Interviewer: The target is GrlR, a negative regulator of type III secretion.

Target sequence: MYEGLWTVEFISEMNRTGKGVIILTKDGRLLGGDSGYYYSGTYNIANDNKISGQVLVIRYNPNAMSVLGDKNNFKLYFTGQIDNLHLSATAKTQEMPQYTMKIIANRKADF

Starting minibinder: SDPAFEEAAEVFAEYKAAIFANAPAERLVELAAKFRRAIRRLDSDDPESRELRENGQRYHDFLERLLGRAEFRRLMEEAERRQ

Co-folded model of the target and the binder:
Amino acid sequence: MYEGLWTVEFISEMNRTGKGVIILTKDGRLLGGDSGYYYSGTYNIANDNKISGQVLVIRYNPNAMSVLGDKNNFKLYFTGQIDNLHLSATAKTQEMPQYTMKIIANRKADF
Amino acid sequence: SDPAFEEAAEVFAEYKAAIFANAPAERLVELAAKFRRAIRRLDSDDPESRELRENGQRYHDFLERLLGRAEFRRLMEEAERRQ
């Protein structure tokens, strides 16, 4: 069971950290945000413990700085491992593979 | 250039690369301990040295959350005993 509210924490190769929240829905949507950006995307869980997906990250706070730099929006592709309590993933942009992000998340509530 | 800074920066680069490569926990902690030793030798207080210490702390905190506090402490103690 993977749907629910998750807290996320991330760090990038630019040495920037961030924290946010996401919701994983039953129909495979990923929604969330932090103090500067909101997230909208999709996820898929294939065989045991594997998660992948893509997420659009959009600035809504003009003073915000992304862990991946000072862009208004970017698309991330992520892969990782998930169980009903923990998620660990690596995310990259297609255009700038040097902008890699390590993500951990913890499930805090279900629906 | 400051040899202590150069050593700490080199170890930091290796430590950071291992995190993004998803190296095993024992390897990550070995590098974290190595970095801690290198940073302790760095006495400089210039902007570059302060930034390295701050970035090191960010990765240290992240690694602790990645591994969990109990496991991180156990492995760190073990790594520090070995050298």

Designer: All structures and binding outcomes here are computed predictions, not measurements.

Interviewer: The binder's Phe20, in helix 1, rests against target Ser12, Glu13, Thr100, Met101 and Lys102, and its Leu66, in helix 3, against Ile104. Does F20H with L66H do anything to binding at all?

Designer: Yes, it greatly weakens predicted binding, and no reliable bound arrangement emerges. Polar histidines probably replace these hydrophobic contacts poorly, though I can't separate the two mutations.

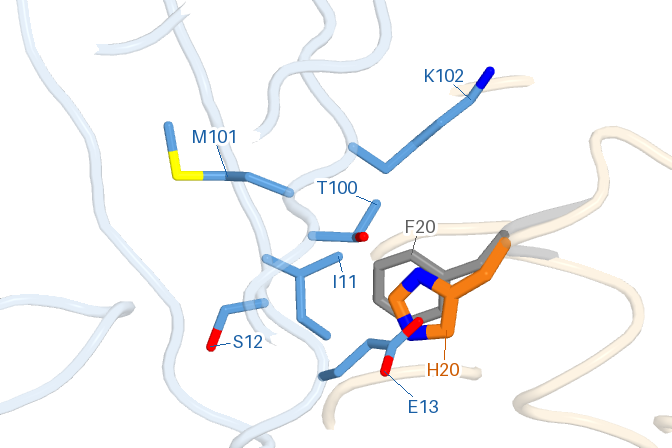
F20H laid onto the earlier pose, with the old side chain gray, the new one orange, and target Ile11, Ser12, Glu13, Thr100, Met101 and Lys102 blue. Each close-up shows one of several predicted models, with close polar atoms joined by dashes; the discussion ignores those that don't recur across predictions.

Interviewer: Binder Arg58, in helix 3, lies against target Thr17. If R58F were made, would binding suffer?

Designer: Yes, predicted binding would suffer badly, with no convincing placement on the target. A rigid ring may fit this polar spot less well than a flexible, charged chain. The starting design remains our template, the best so far.

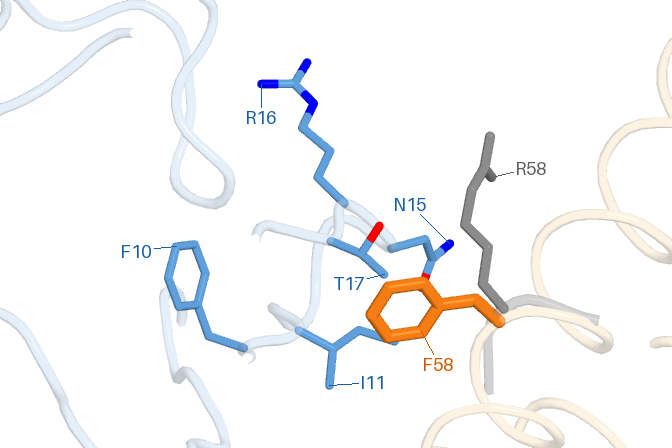
R58F laid onto the earlier pose, with target Phe10, Ile11, Asn15, Arg16 and Thr17.

Interviewer: The binder's loop residue Asn22 hydrogen-bonds to target Lys102. Its Tyr59, in helix 3, touches Ile11 and Asn15, and hydrogen-bonds to Asn15 and the Ser12 backbone. Characterise the outcome of N22D with Y59F.

Designer: Improved binding is predicted, and this becomes the template. Asp22 forms a salt bridge with Lys102, while Phe59 keeps the packing without the hydrogen bonds. Binder Lys16 also stops packing against Glu13. The new charge pair may help and the hydroxyl looks dispensable, but neither mutation can take sole credit.

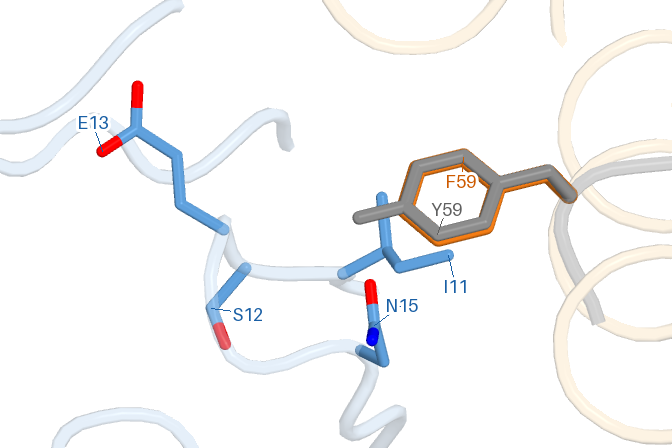
Y59F with target Ile11, Ser12, Glu13 and Asn15.

Interviewer: In binder helix 3, Gly56 has no stable target contact, and Phe59 meets Ile11 and Asn15. Quick sanity check on G56A with F59L: gain, loss, or wash?

Designer: A large predicted loss, leaving the binder's placement uncertain. Leucine may not fill the ring's space, and alanine's added methyl could also interfere.

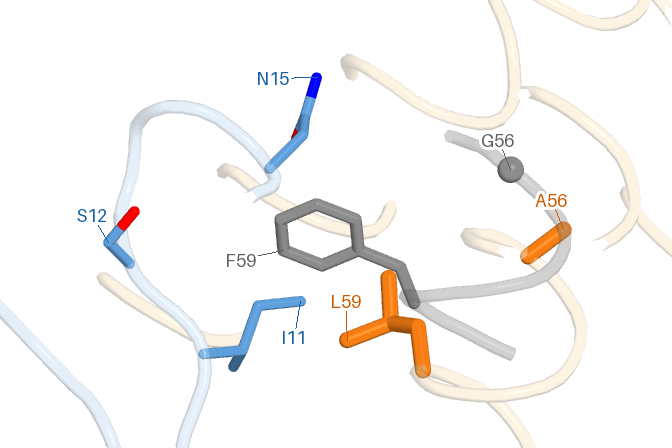
F59L and G56A with target Ile11, Ser12 and Asn15.

Interviewer: R58W with F59L changes the binder residues covering target Thr17, Ile11 and Asn15. Does that affect binding?

Designer: Yes, it is predicted to weaken it sharply. No dependable complex appears, perhaps because tryptophan is too bulky at one site and leucine too small at the other.

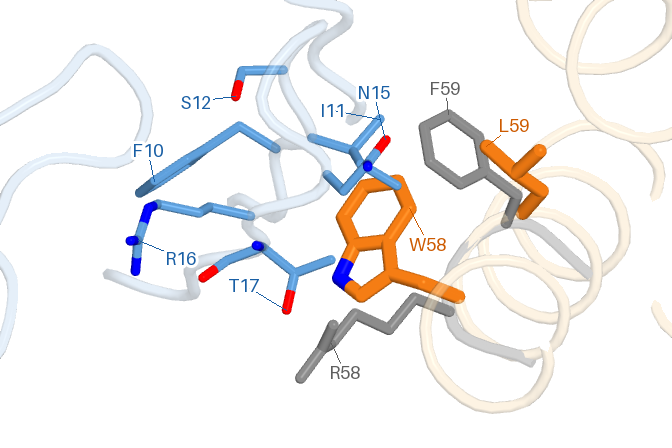
R58W and F59L laid onto the earlier pose, with target Phe10, Ile11, Ser12, Asn15, Arg16 and Thr17.

Interviewer: Binder Phe62, in helix 3, spans target Phe10, Ile11, Lys102, Ile103 and Ile104. Would binding suffer with F62A, plus R58F at the Thr17 contact?

Designer: Yes, severely, and the prediction gives no clear binding position. Alanine would strip a broad hydrophobic contact from the target's strands, but R58F was already damaging alone, so the share from F62A is unknown.

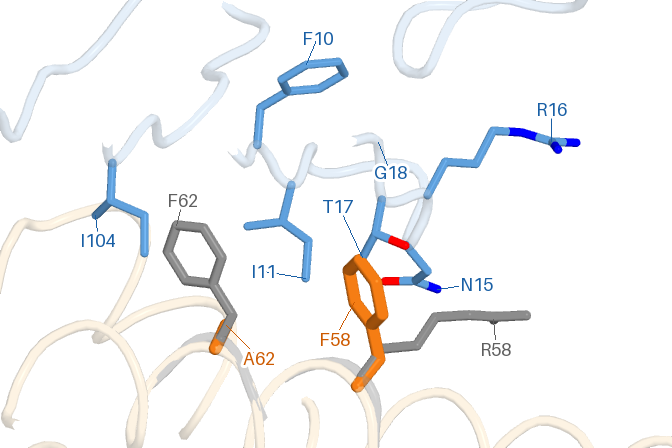
F62A and R58F laid onto the earlier pose, with target Phe10, Ile11, Asn15, Arg16, Thr17, Gly18 and Ile104.

Interviewer: Characterise F62D alone, replacing that same strand-spanning ring.

Designer: Greatly impaired binding is predicted, without a trustworthy pose. The likely cost is losing the ring while putting a short, charged group among the target's isoleucines, where little compensates for shedding its water.

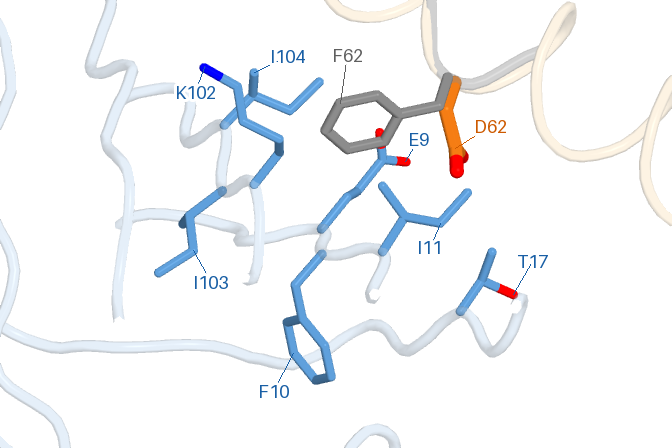
F62D laid onto the earlier pose, with target Glu9, Phe10, Ile11, Thr17, Lys102, Ile103 and Ile104.

Interviewer: Binder Ile19, in helix 1, grazes target Lys102, and binder Asn55, in helix 3, leans on Asn15. I19A with N55D: gain, loss, or wash?

Designer: A large computed loss. Both positions gain backbone hydrogen bonds, to Lys102 and Asn15 respectively. Binder Phe20 also reaches Ile11, and Leu66 reaches Ser88 and Lys102. However, binder Lys16 loses its hydrogen bond to Asn15, Phe59 its packing there, and Arg65 its packing on Glu9. The binder seems to shift, trading useful contacts for poorer ones.

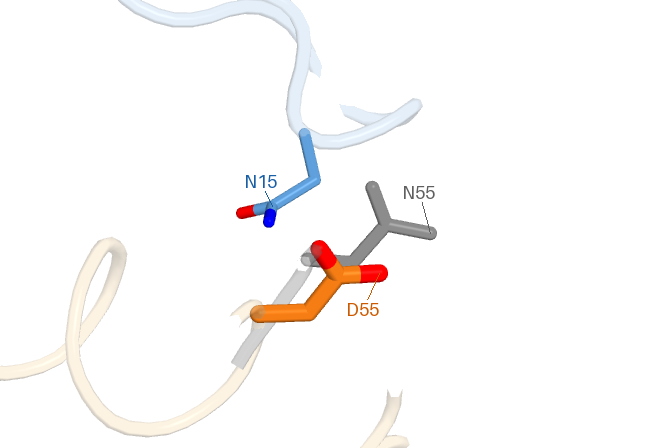
N55D with target Asn15.

Interviewer: Does L66N, at the binder's contact with target Ile104, do anything to binding?

Designer: Yes, predicted binding falls steeply, and the binder has no settled position. Polar asparagine is presumably a poor partner for isoleucine's hydrocarbon side chain.

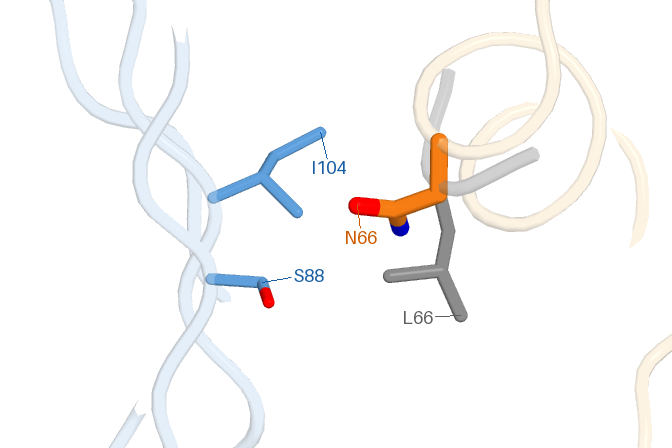
L66N laid onto the earlier pose, with target Ser88 and Ile104.

Interviewer: If R58N and L66H were made, at the contacts with target Thr17 and Ile104, would binding suffer?

Designer: Yes, heavily in the prediction, which finds no credible complex. Asparagine may lack reach and histidine may be too polar, but either could dominate.

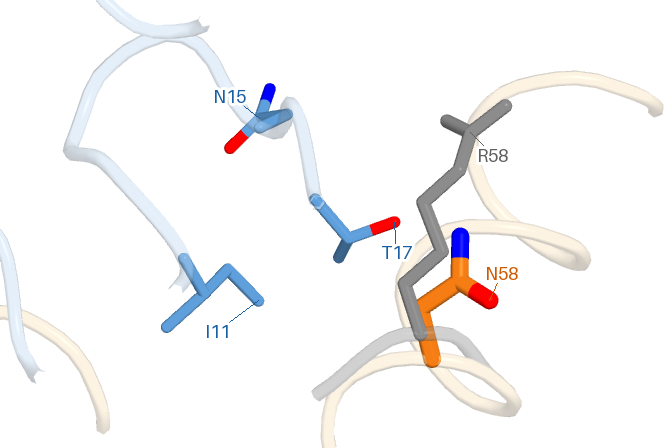
R58N laid onto the earlier pose, with target Ile11, Asn15 and Thr17.

Interviewer: Binder Arg65, in helix 3, packs against target Glu9 and forms a salt bridge with it, while Ile19 skims Lys102. Characterise I19V with R65K.

Designer: Essentially unchanged predicted binding, so the template stays. Val19 still skims Lys102. Lys65 keeps the bridge and touches Ile104, though it sits near the target's positive Lys19. Binder Phe12 gains contact with Asn15, and Arg58 a hydrogen bond to that residue's backbone. Conserving each side chain's chemistry probably explains the tolerance.

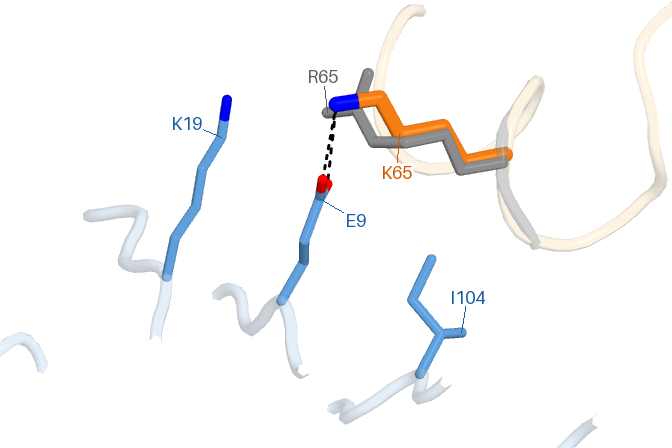
R65K with target Glu9, Lys19 and Ile104.

Interviewer: Binder Asn55 and Phe59 both touch target Asn15, and the ring also meets Ile11. N55R with F59L: gain, loss, or wash?

Designer: A large predicted loss, with no well-defined docking. Arginine might crowd Asn15, but F59L keeps recurring in poor variants and could be enough by itself.

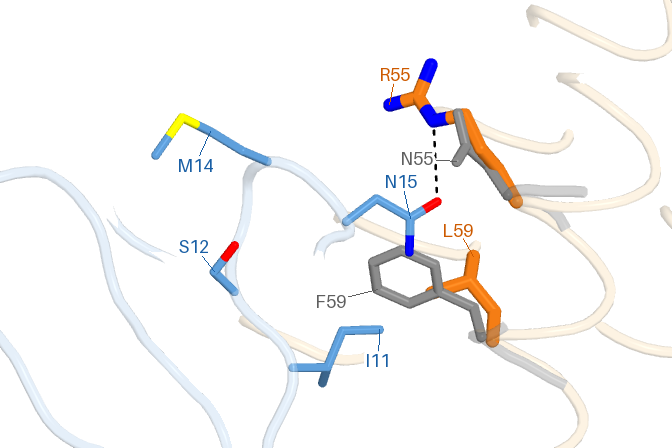
F59L and N55R with target Ile11, Ser12, Met14 and Asn15.

Interviewer: Does R58K, where the binder's arginine rests on target Thr17, change binding at all?

Designer: Yes, it strengthens predicted binding and joins the template. Lys58 keeps the Thr17 contact and hydrogen-bonds to the Asn15 backbone. A slimmer positive chain may fit better. The bond may not be the whole reason, since arginine makes it too in the I19V and R65K variant.

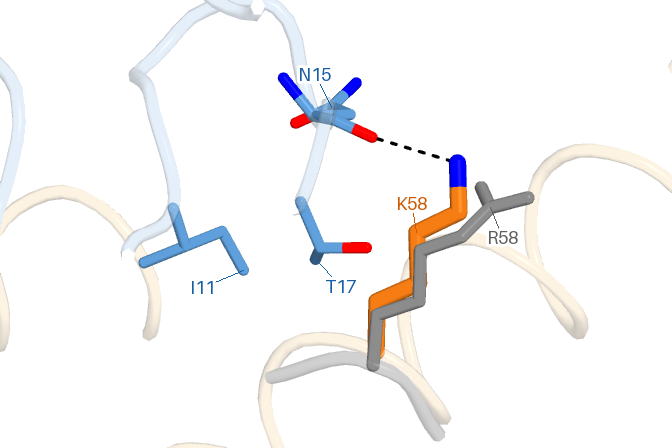
R58K with target Ile11, Asn15 and Thr17.

Interviewer: Binder Arg65 now touches target Ile104 as well as its salt-bridge partner Glu9, and lies near Lys19. Would binding suffer with R65Q?

Designer: Yes, it is predicted to suffer. Gln65 still touches Glu9 but loses the bridge and the Ile104 contact. That apparently outweighs any relief from repulsion by Lys19.

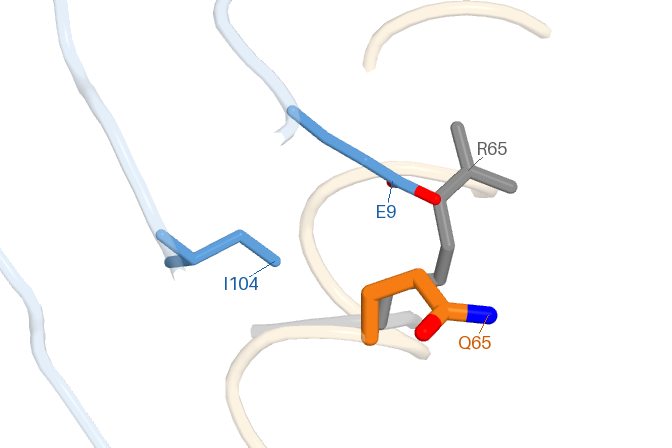
R65Q with target Glu9 and Ile104.

Interviewer: Leu28 and Phe35, in binder helix 2, make no consistent target contact. Characterise L28Q with F35L.

Designer: Improved binding in the prediction, so both are carried forward. Neither new residue engages the target, but binder Phe12 now packs against Asn15, and Ile19 against Lys102. Helix 1 may settle differently, although the contacts don't show how, or which mutation matters.

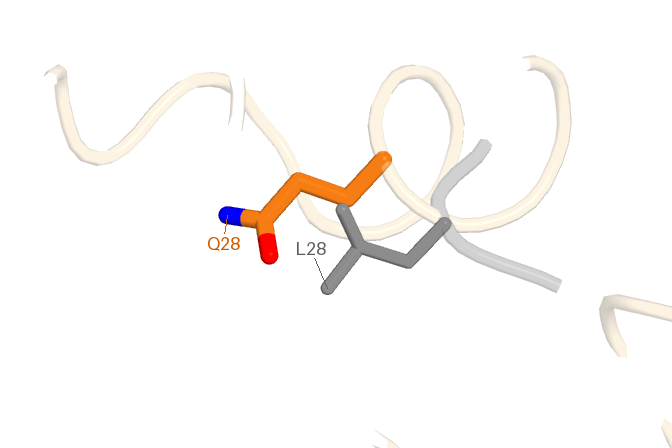
L28Q, with no target residue close enough to draw.

Interviewer: Binder Asp22 pairs with target Lys102 and now hydrogen-bonds to Thr90, while Arg65 pairs with Glu9 and touches Ile104. Quick check on D22T with R65I: gain, loss, or wash?

Designer: A large predicted loss, and the binder can't be placed reliably. Removing both charges rules out both salt bridges, a plausible cause.

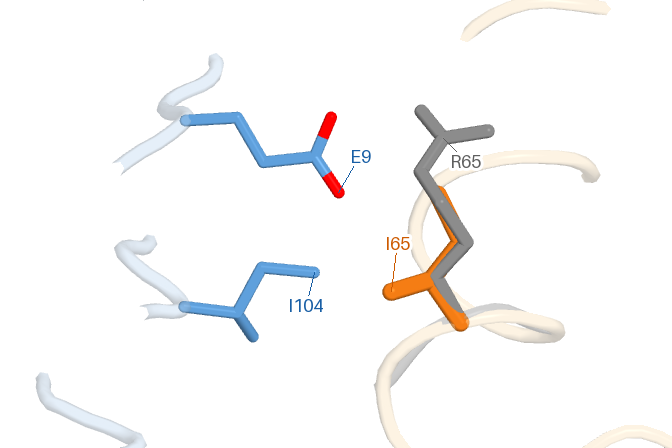
R65I laid onto the earlier pose, with target Glu9 and Ile104.

Interviewer: Binder Lys16, in helix 1, hydrogen-bonds to target Asn15 and the Glu13 backbone. Does K16S, together with R65K at the Glu9 and Ile104 contact, affect binding?

Designer: Yes, modelled binding is far weaker, with no convincing pose. Since R65K was tolerated in another variant, I suspect serine is too short to keep those hydrogen bonds, but this pair doesn't isolate it.

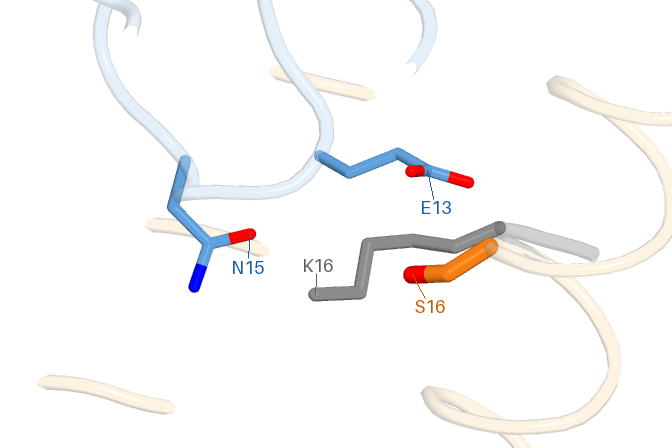
K16S laid onto the earlier pose, with target Glu13 and Asn15.

Interviewer: Ser44, in a binder loop, has no lasting target contact. If S44L were made, would binding suffer?

Designer: No, it is expected to hold about steady, and the template stays. Leu44 is also uninvolved, which probably explains it. Binder Arg65 loses its Ile104 contact at no evident cost.

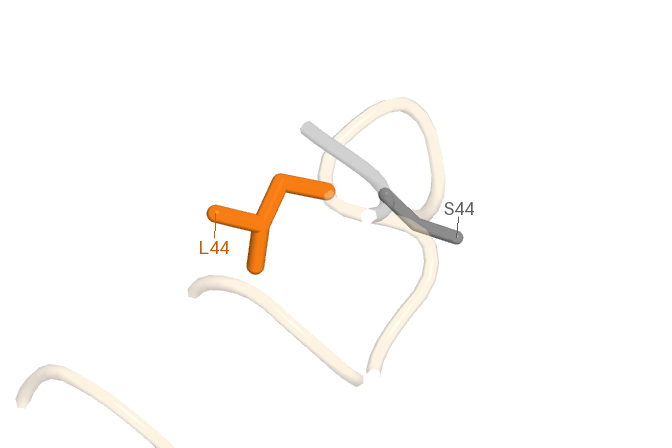
S44L, with no target residue close enough to draw.

Interviewer: Characterise F59L alone, replacing the binder's ring against target Ile11 and Asn15.

Designer: Greatly impaired predicted binding. Leu59 only brushes Ile11 and leaves Asn15, and binder Lys16 loses its Asn15 hydrogen bond. New packing of Lys16 on Glu13 and Phe20 on Ile11 doesn't compensate. Hydrophobicity alone seems insufficient without the ring's size and shape, which could also explain the earlier F59L pairs.

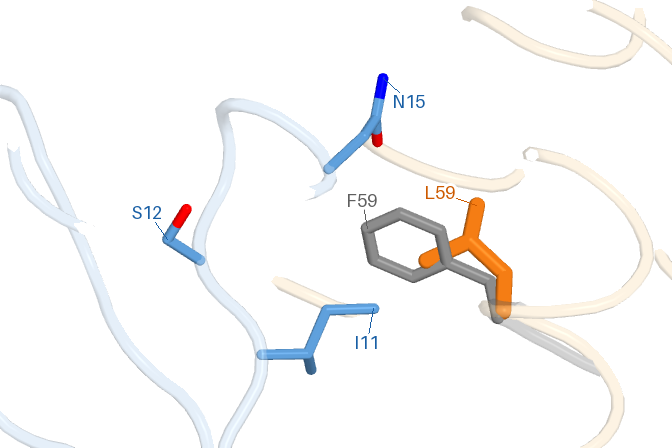
F59L with target Ile11, Ser12 and Asn15.

Interviewer: Which design comes out best overall?

Designer: The one carrying N22D, L28Q, F35L, R58K and Y59F. It is predicted to bind far better than the start, with a confidently modelled interface.

Final sequence: SDPAFEEAAEVFAEYKAAIFADAPAERQVELAAKLRRAIRRLDSDDPESRELRENGQKFHDFLERLLGRAEFRRLMEEAERRQ

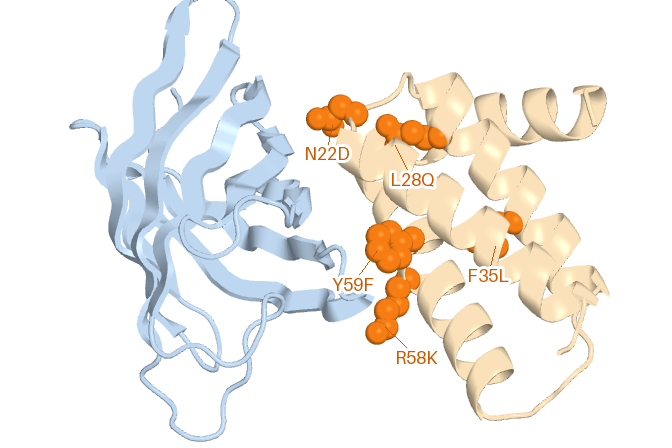
The whole final complex, with the target pale blue, the binder pale orange, and side chains that differ from the start as orange spheres.

Interviewer: What does this target want from a binder?

Designer: The predictions favor hydrophobic cover for its strands, supplied by binder helices 1 and 3. That means Phe59 against Ile11 and Asn15, Phe62 across Ile11 and Ile104, and Leu66 on Ile104. Phe20 covers the stretch from Thr100 to Lys102, though its evidence comes from a paired change.

Around that core, they favor a positive charge at binder position 65 for Glu9, and lysine at 58 for Thr17 and the Asn15 backbone. Paired changes also support binder Asp22 for Lys102, and Lys16 for Glu13 and Asn15. Helix 2 can matter without touching the target.

They disfavor polar replacements at 62 or 66, leucine at 59, an aromatic ring at 58, and giving up the salt bridges.